# Editing a nanobody against SdhE

The target is the FAD assembly factor SdhE from a Gammaproteobacteria bacterium.

Target: MSSPAAEYSELKWRCRRGMLELDILLNDYLDRHYATMSHEQGALFSEVLDYPDQVLLDLLLGNMQSSDVRVNSMITEIQKINQP

Starting nanobody, numbered sequentially like the target: QVQLVESGGGLVQAGGSLRLSCAVSGRIPRGNARGWFRQAPGKEREFVATIMWLKGVLLYADSVKGRFTISRDTAKNMVFLQMNSLKIEDTALYYCAVINRDPDTLSSKAEDYDYWGQGTQVTVSS

Structure prediction before any mutation:
């Protein structure tokens, strides 16, 4: 009955992409939201973390979008780090 | 072996809409990107839109953003292009194309696409 997608240490490890911008945005998002993430939100974040680094960066820069409105909403929340 | 068949082209007045379909058959690895390109007579082939097959990430050419929508039906192995607010400059032969390599590849470059259909003509009149 584990929740692998919700496991903090596993998610935290996957936030390390080796690109400064991605690492900052992903780690800040995880740390701000992990305590209140539902199982569904954690699974969605895990899915987003499976994107290739360049694709994820292009989503965050607005050069690409997802056909899934839930993914687009999460990308928007990740972009809001350092902002109220 | 691998076949891509486009349909849905035709003659339409400026401001109108068309929906293109592409049926893909044969052994293509799932997860590959599928896209639309177009070519007007005497011009180079131009990227229109592409979709990462399993993850659903989309990329559009600037010239069609807000007017065209790419979508897919993974169960039927089909990709679509909904074209709204059509302009005369959208007149072209529209090609469906597939990347047959790493399933996480998404590209606007024609040279990255391995399989191509024969195209369907879209003609926009004033």
């Amino acid at each position: 009955m584990s929740s692998p997608a919700a496991e903090y240490s596993e998610l935290k490890w996957r936030c390390r992409r080796g690109m400064l911008e991605l690492d900052i945005l992903l780690n800040d998002y995880l740390d701000r939201h992990y305590a209140t993430m539902s199982h569904e939100q954690g699974a969605l974040f895990s899915e987003v973390l499976d994107y290739p680094d360049q694709v994820l960066l292009d989503l965050l820069l607005g050069n690409m979008q997802s056909s899934d409105v839930r993914v687009n909403s999460m990308i928007t929340e990740i972009q809001k780090i350092n902002q109220p | 072996q691998v076949q891509l068949v486009e349909s849905g082209g035709g003659l339409v007045q400026a401001g109108g809409s068309l929906r293109l379909s592409c049926a893909v058959s044969g052994r293509i690895p799932r997860g590959n990107a599928r896209g639309w390109f177009r070519q007007a007579p005497g011009k180079e082939r131009e990227f229109v839109a592409t979709i990462m097959w399993l993850k659903g990430v989309l990329l559009y050419a600037d010239s069609v953003k807000g007017r065209f929508t790419i979508s897919r039906d993974t169960a039927k192995n089909m990709v679509f292009l909904q074209m709204n607010s059509l302009k005369i400059e959208d007149t072209a032969l529209y090609y469906c194309a597939v990347i047959n390599r790493d399933p996480d590849t998404l590209s606007s470059k024609a040279e990255d696409y391995d399989y191509w259909g024969q195209g369907t003509q879209v003609t926009v009149s004033s």

Every structure and binding outcome here is a computed prediction, not a measurement.

## The CDR2 and CDR3 loops

The first candidate is L58M+D104E. In CDR2, binder L58 makes a backbone hydrogen bond with target Q65 and lies along Q65, S66 and S67; in CDR3, D104 rests on target P52. Is the candidate predicted to hold on as well as the starting design?

Yes, and better, so it becomes the baseline. M58 keeps the same contacts, while E104 only brushes target P52 and V55. Flexible methionine may fit the loop better, but this comparison cannot separate the edits.

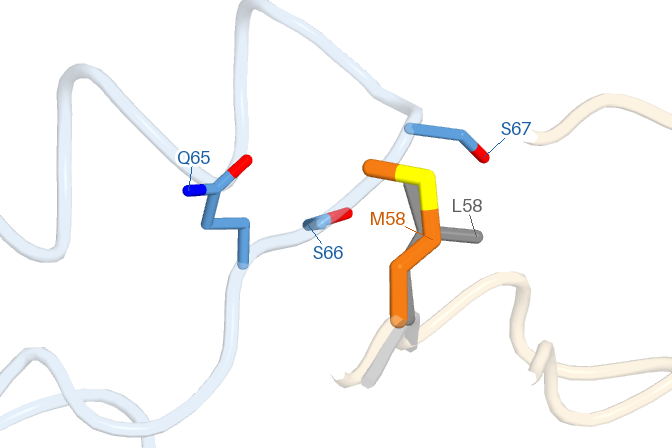
L58M beside target Q65, S66 and S67, with the old side chain gray, the new one orange and the target's residues blue. In every panel, a dashed line is a polar contact in that particular model; a bond that most other predictions lack is treated as absent in the text.

Binder K55 lies against target Y51, and K109 has no steady contact. Would K55L+K109D be predicted to bind better or worse than the baseline?

Better, and both edits carry forward. L55 still meets Y51, and D109 stays clear of the target. Leucine plausibly suits an aromatic ring without bringing a charge to it, though the charge reversal at 109 could also contribute.

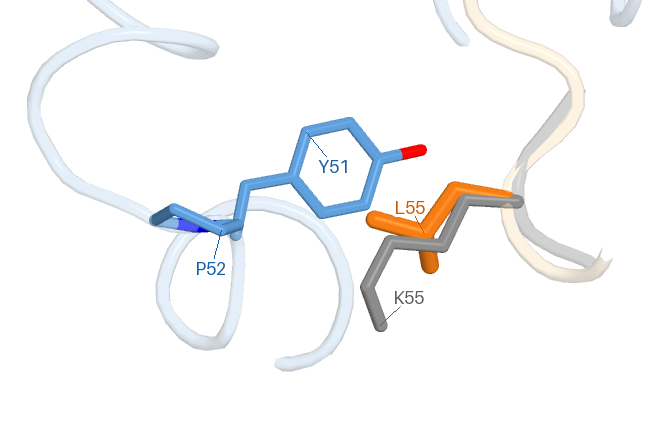
K55L beside target Y51 and P52.

Binder L55 touches target Y51, and E104 grazes target P52, Q54 and V55. With L55I+E104D, should we expect improvement?

No, expect a steep decline. I55 still touches Y51, but D104 has no steady contact, and binder T105 loses target Q54. The shorter acid or isoleucine's earlier branch may shift the fit.

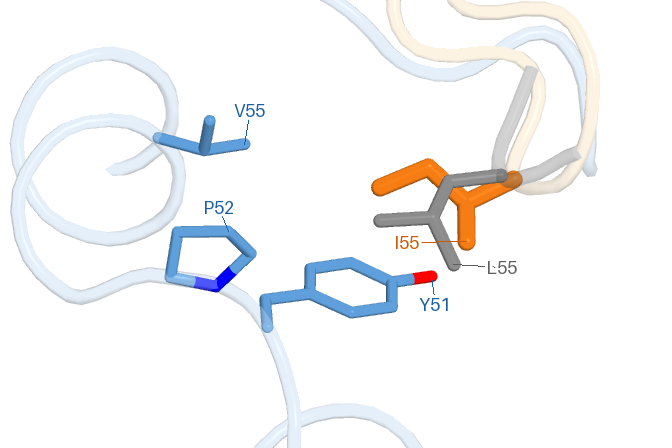
L55I beside target Y51, P52 and V55.

Binder V57 nestles among target V55, L59 and M64, and binder L106 also meets M64. What is the predicted effect of V57A+L106F on binding?

Strongly negative. No reliable pose emerges, so the new contacts are unknown. Alanine may underfill this hydrophobic patch, or phenylalanine may crowd it.

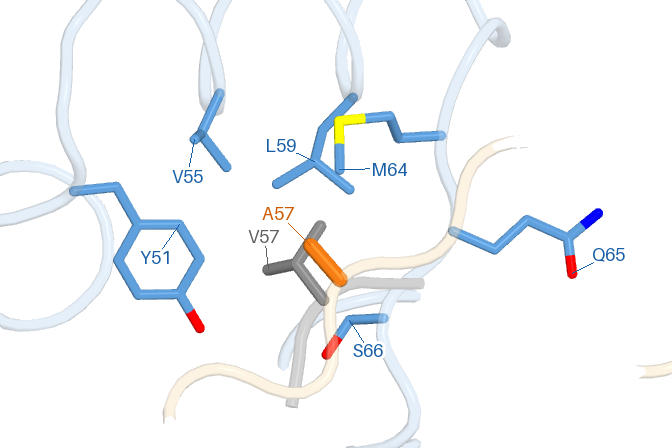
V57A with target Y51, V55, L59 and M64.

## Near target Q54, D58 and Q65

Binder E104 only skims the target, while T105 rests on target Q54 and hydrogen-bonds to target D58. Is a colleague right to expect poorer binding from E104V+T105V?

Yes, the prediction is much poorer. Neither valine makes steady contact, and binder L59 loses target M64. Valine resembles threonine without its hydroxyl, so losing the hydrogen bond is a plausible cause, although E104V may share responsibility.

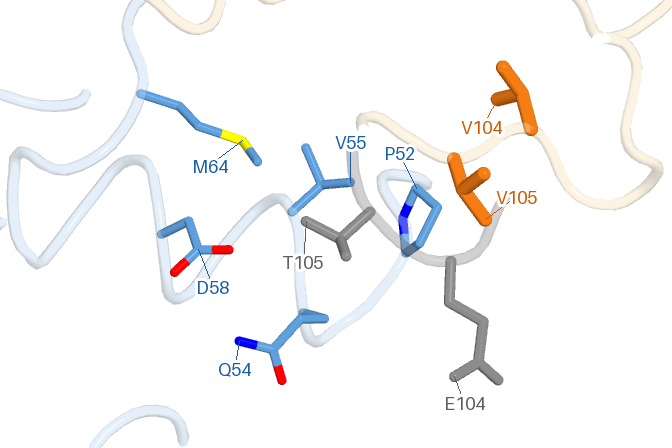
E104V+T105V with target P52, Q54, V55 and D58.

T105H changes only the threonine that meets target Q54 and D58. Does it strengthen or weaken the modelled complex?

It weakens it greatly. H105 still touches Q54 but makes no bond to D58. Histidine can donate hydrogen bonds, yet its larger ring probably cannot offer one in the same place.

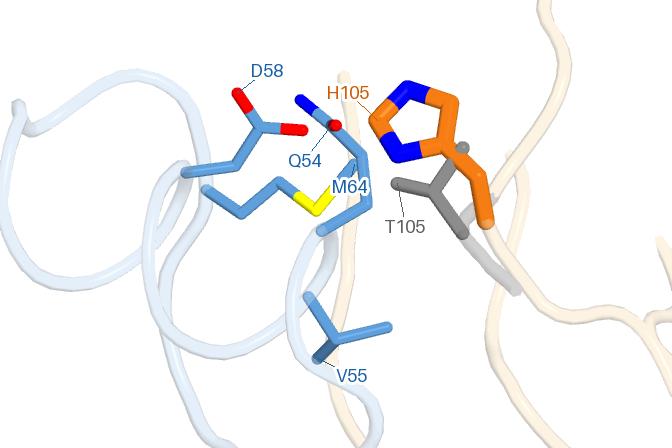
T105H with target Q54, V55 and D58.

M58L restores the starting residue where binder M58 runs along target Q65, S66 and S67. Is this candidate expected to hold on as well as the baseline?

No, far less well. L58 keeps the backbone bond and the same neighbours, but binder L59 loses target M64 and binder T105 loses target Q54. Methionine matters in this background, perhaps because its unbranched chain lets the whole nanobody seat better.

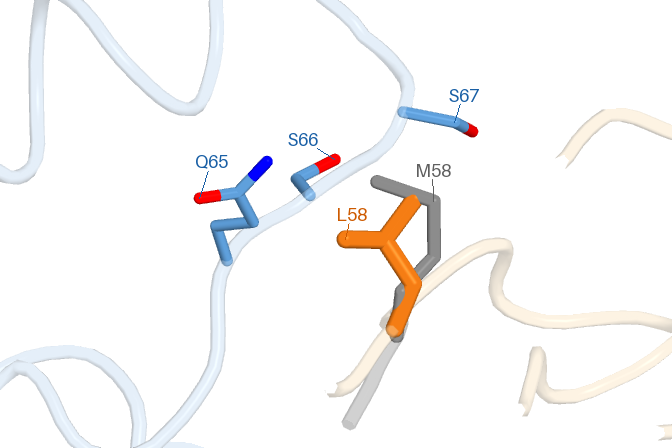
M58L beside target Q65, S66 and S67.

T105L puts leucine where the binder touches target Q54 and bonds to target D58. Would predicted binding be better or worse?

Much worse. L105 makes no steady contact. Valine, histidine and leucine all lose the bond to D58, suggesting that this spot favors a small side chain with a hydroxyl.

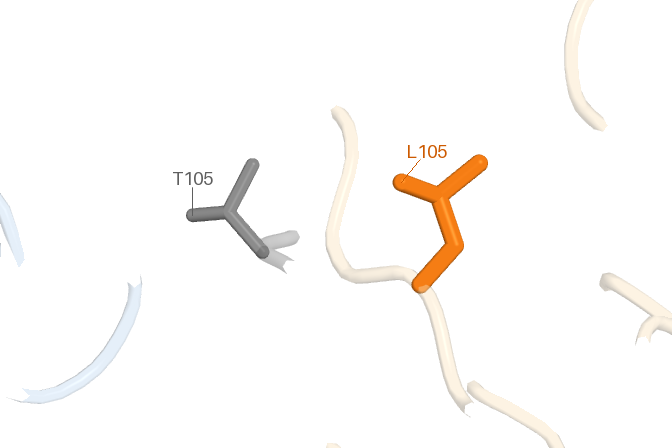
T105L, with the old binder laid onto the new pose and no target residue close enough to draw.

## Around target Y51 and M64

Binder L55 rests on target Y51, and M58 follows target Q65 to S67. Should we expect L55Y+M58L to improve binding?

No, expect a large drop. Y55 reaches target P52 as well as Y51, and L58 keeps the local contacts, but binder L59 and Y60 lose target M64 and Q65, respectively. M58L is costly alone, so tyrosine's share is unclear.

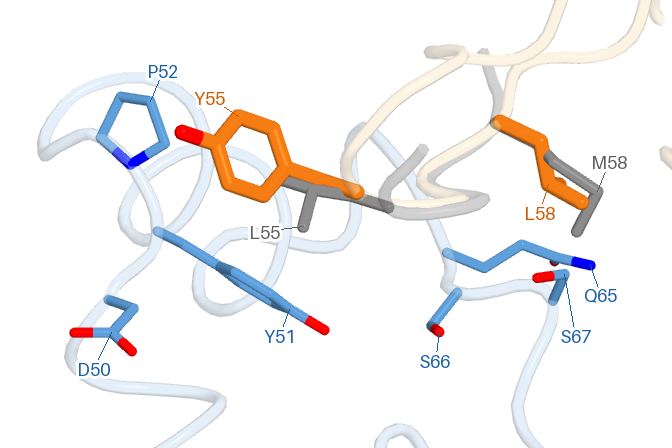
L55Y+M58L with target Y51, P52, Q65, S66 and S67.

Binder L59 and L106 both lean on target M64. What is the predicted effect of L59S+L106P?

Very negative. S59 only grazes target N63 and M64; P106 still meets M64, but binder T105 loses target Q54. Serine offers little hydrophobic surface, and proline may distort CDR3.

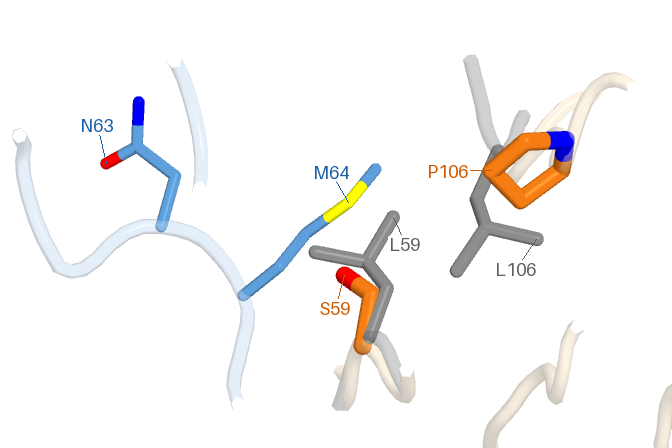
L59S+L106P with target N63 and M64.

L59F+L106T replaces the same two leucines on target M64. A colleague expects it to bind more poorly than the baseline; does the prediction agree?

Yes, by a wide margin. F59 brushes target N63 and M64, and T106 hardly reaches M64. Binder L55 gains target P52, while T105 loses target Q54. A rigid ring and a short polar side chain probably fit around methionine less well than two leucines.

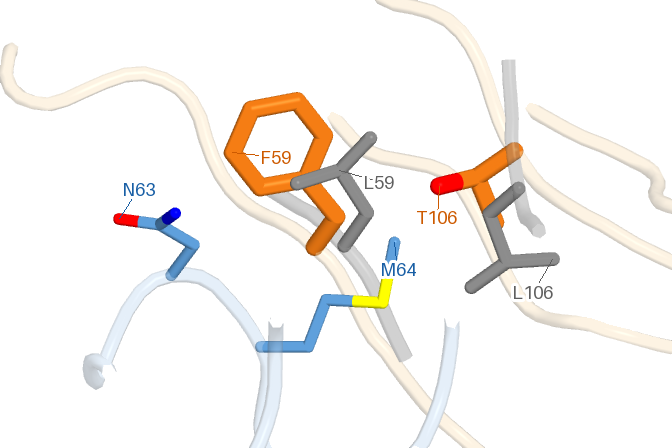
L59F+L106T with target N63 and M64.

L106M changes just one of the binder leucines touching target M64. Does it strengthen or weaken the predicted complex?

It weakens it sharply. M106 still lies against M64, but neighbouring T105 loses target Q54. Hydrophobicity alone seems insufficient: leucine's shape may help position CDR3.

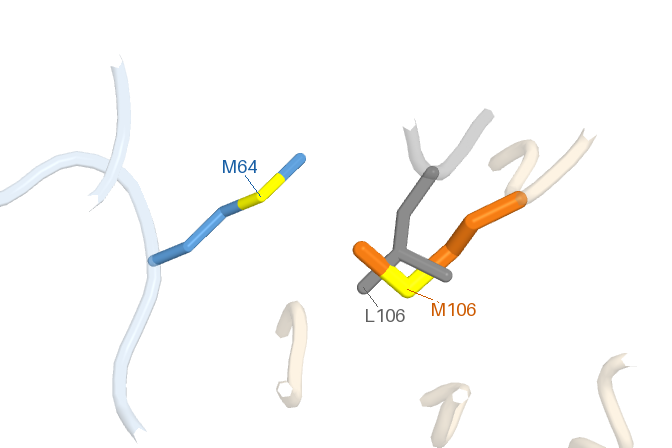
L106M beside target M64.

Binder L55 meets target Y51, and L106 meets target M64. Is L55Y+L106V predicted to hold on as well as the baseline?

No, much less well. Y55 touches Y51 and P52, and V106 keeps M64, but binder T105 again loses target Q54. That loss echoes L106M and may reflect a displaced CDR3, though tyrosine could also contribute.

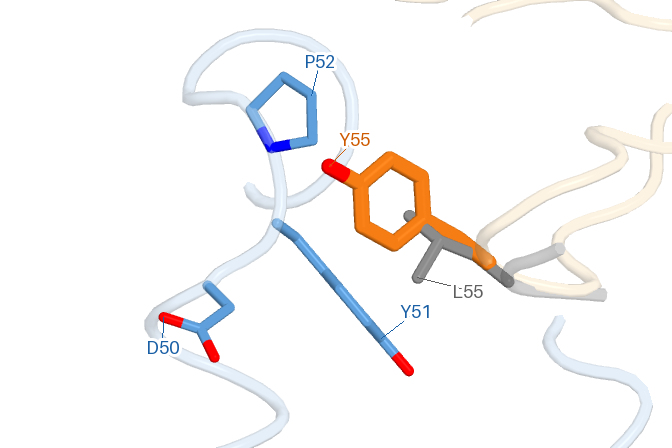
L55Y beside target D50, Y51 and P52.

## CDR3 and the CDR2 backbone

Binder P103, in CDR3, has no steady contact with the target. Would P103V be predicted to bind better or worse?

Better, and this candidate becomes the baseline. V103 makes no steady contact either, so the contacts do not explain the gain. Removing proline's backbone constraint may let the loop settle more favorably.

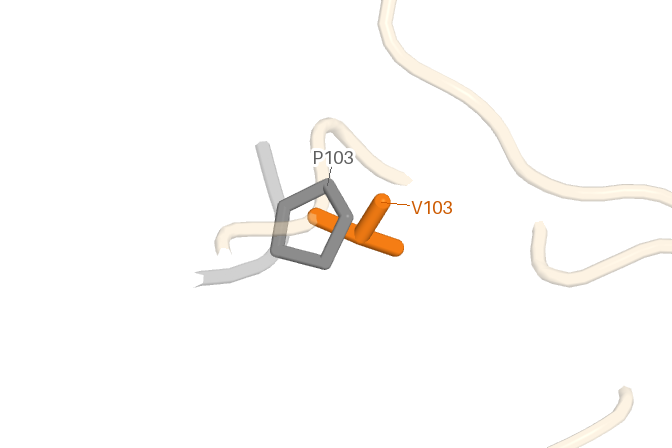
P103V, with no target residue close enough to draw.

Binder G56 hydrogen-bonds through its backbone to target S67, and binder L59 rests on target M64. Should we expect G56D+L59G to improve binding?

No, expect a severe decline. The modelled complex has no dependable pose. Aspartate may not accommodate the backbone shape that glycine allows, while glycine at 59 removes a hydrophobic side chain; either could be responsible.

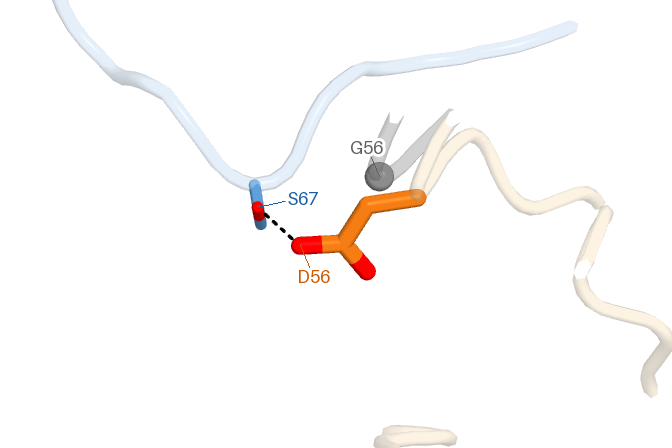
G56D beside target S67.

## Target Y51 and the hydrophobic patch

Binder L55 contacts target Y51, and L106 contacts target M64. What is the predicted effect of L55Q+L106I?

Strongly negative. Both new residues keep those partners, and binder V57 even gains Y51, so the contacts give no clear explanation. Glutamine's polarity or isoleucine's different branching may spoil the fit.

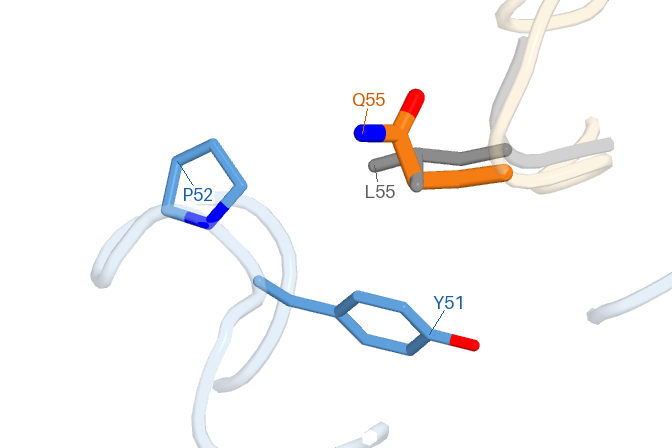
L55Q beside target Y51 and P52.

Binder V57 sits among target V55, L59 and M64, with binder L106 also on M64. Is a colleague right that V57F+L106I should bind more poorly?

Yes, far more poorly in the prediction, and no trustworthy pose is found. Both candidates altering V57 lose their pose, which suggests a valine-sized space, though both also alter L106.

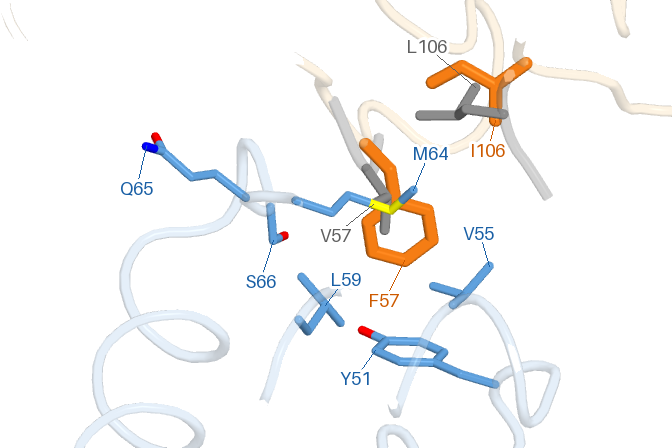
V57F+L106I with target Y51, V55, L59 and M64.

## What the target favors

The best design carries K55L+L58M+P103V+D104E+K109D. It is predicted to bind far better than the start, with a confidently modelled interface.

Final nanobody: QVQLVESGGGLVQAGGSLRLSCAVSGRIPRGNARGWFRQAPGKEREFVATIMWLLGVMLYADSVKGRFTISRDTAKNMVFLQMNSLKIEDTALYYCAVINRDVETLSSDAEDYDYWGQGTQVTVSS

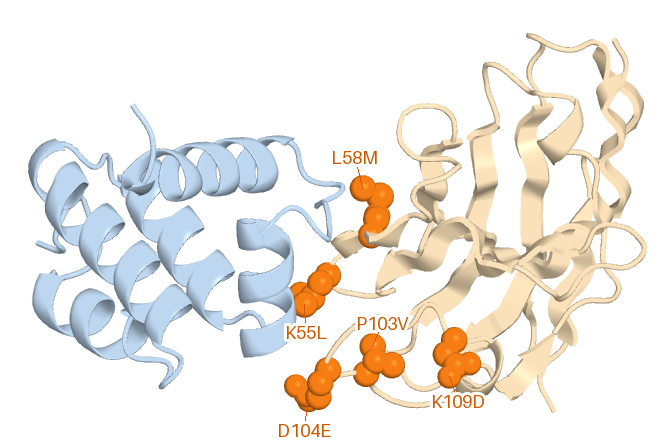
The final complex, with the target pale blue, the binder pale orange and side chains that differ from the start as orange spheres.

The predictions favor a CDR2 that pairs with the target's backbone, through binder G56 at target S67 and binder M58 at target Q65, with binder Y60 also resting on Q65. Methionine is preferred to leucine at 58.

They also favor moderately sized hydrophobic side chains: binder M52 on target V55, binder L55 on target Y51, binder V57 among target V55, L59 and M64, and binder L59 and L106 on M64. The evidence at 55, 56, 57 and 59 comes from paired edits, whereas 106 has a single edit showing that even methionine is a poor substitute.

In CDR3, the predictions favor threonine at 105 against target Q54. Its hydrogen bond to target D58 appears in an earlier baseline but is not evident in the final model. Valine is preferred to proline at 103 despite making no steady contact, while the separate contributions of E104 and D109 remain unknown.

The predictions argue against enlarging T105 or removing its hydroxyl, resizing the side chains around target M64, and assuming that a similar residue with the same contacts will serve equally well.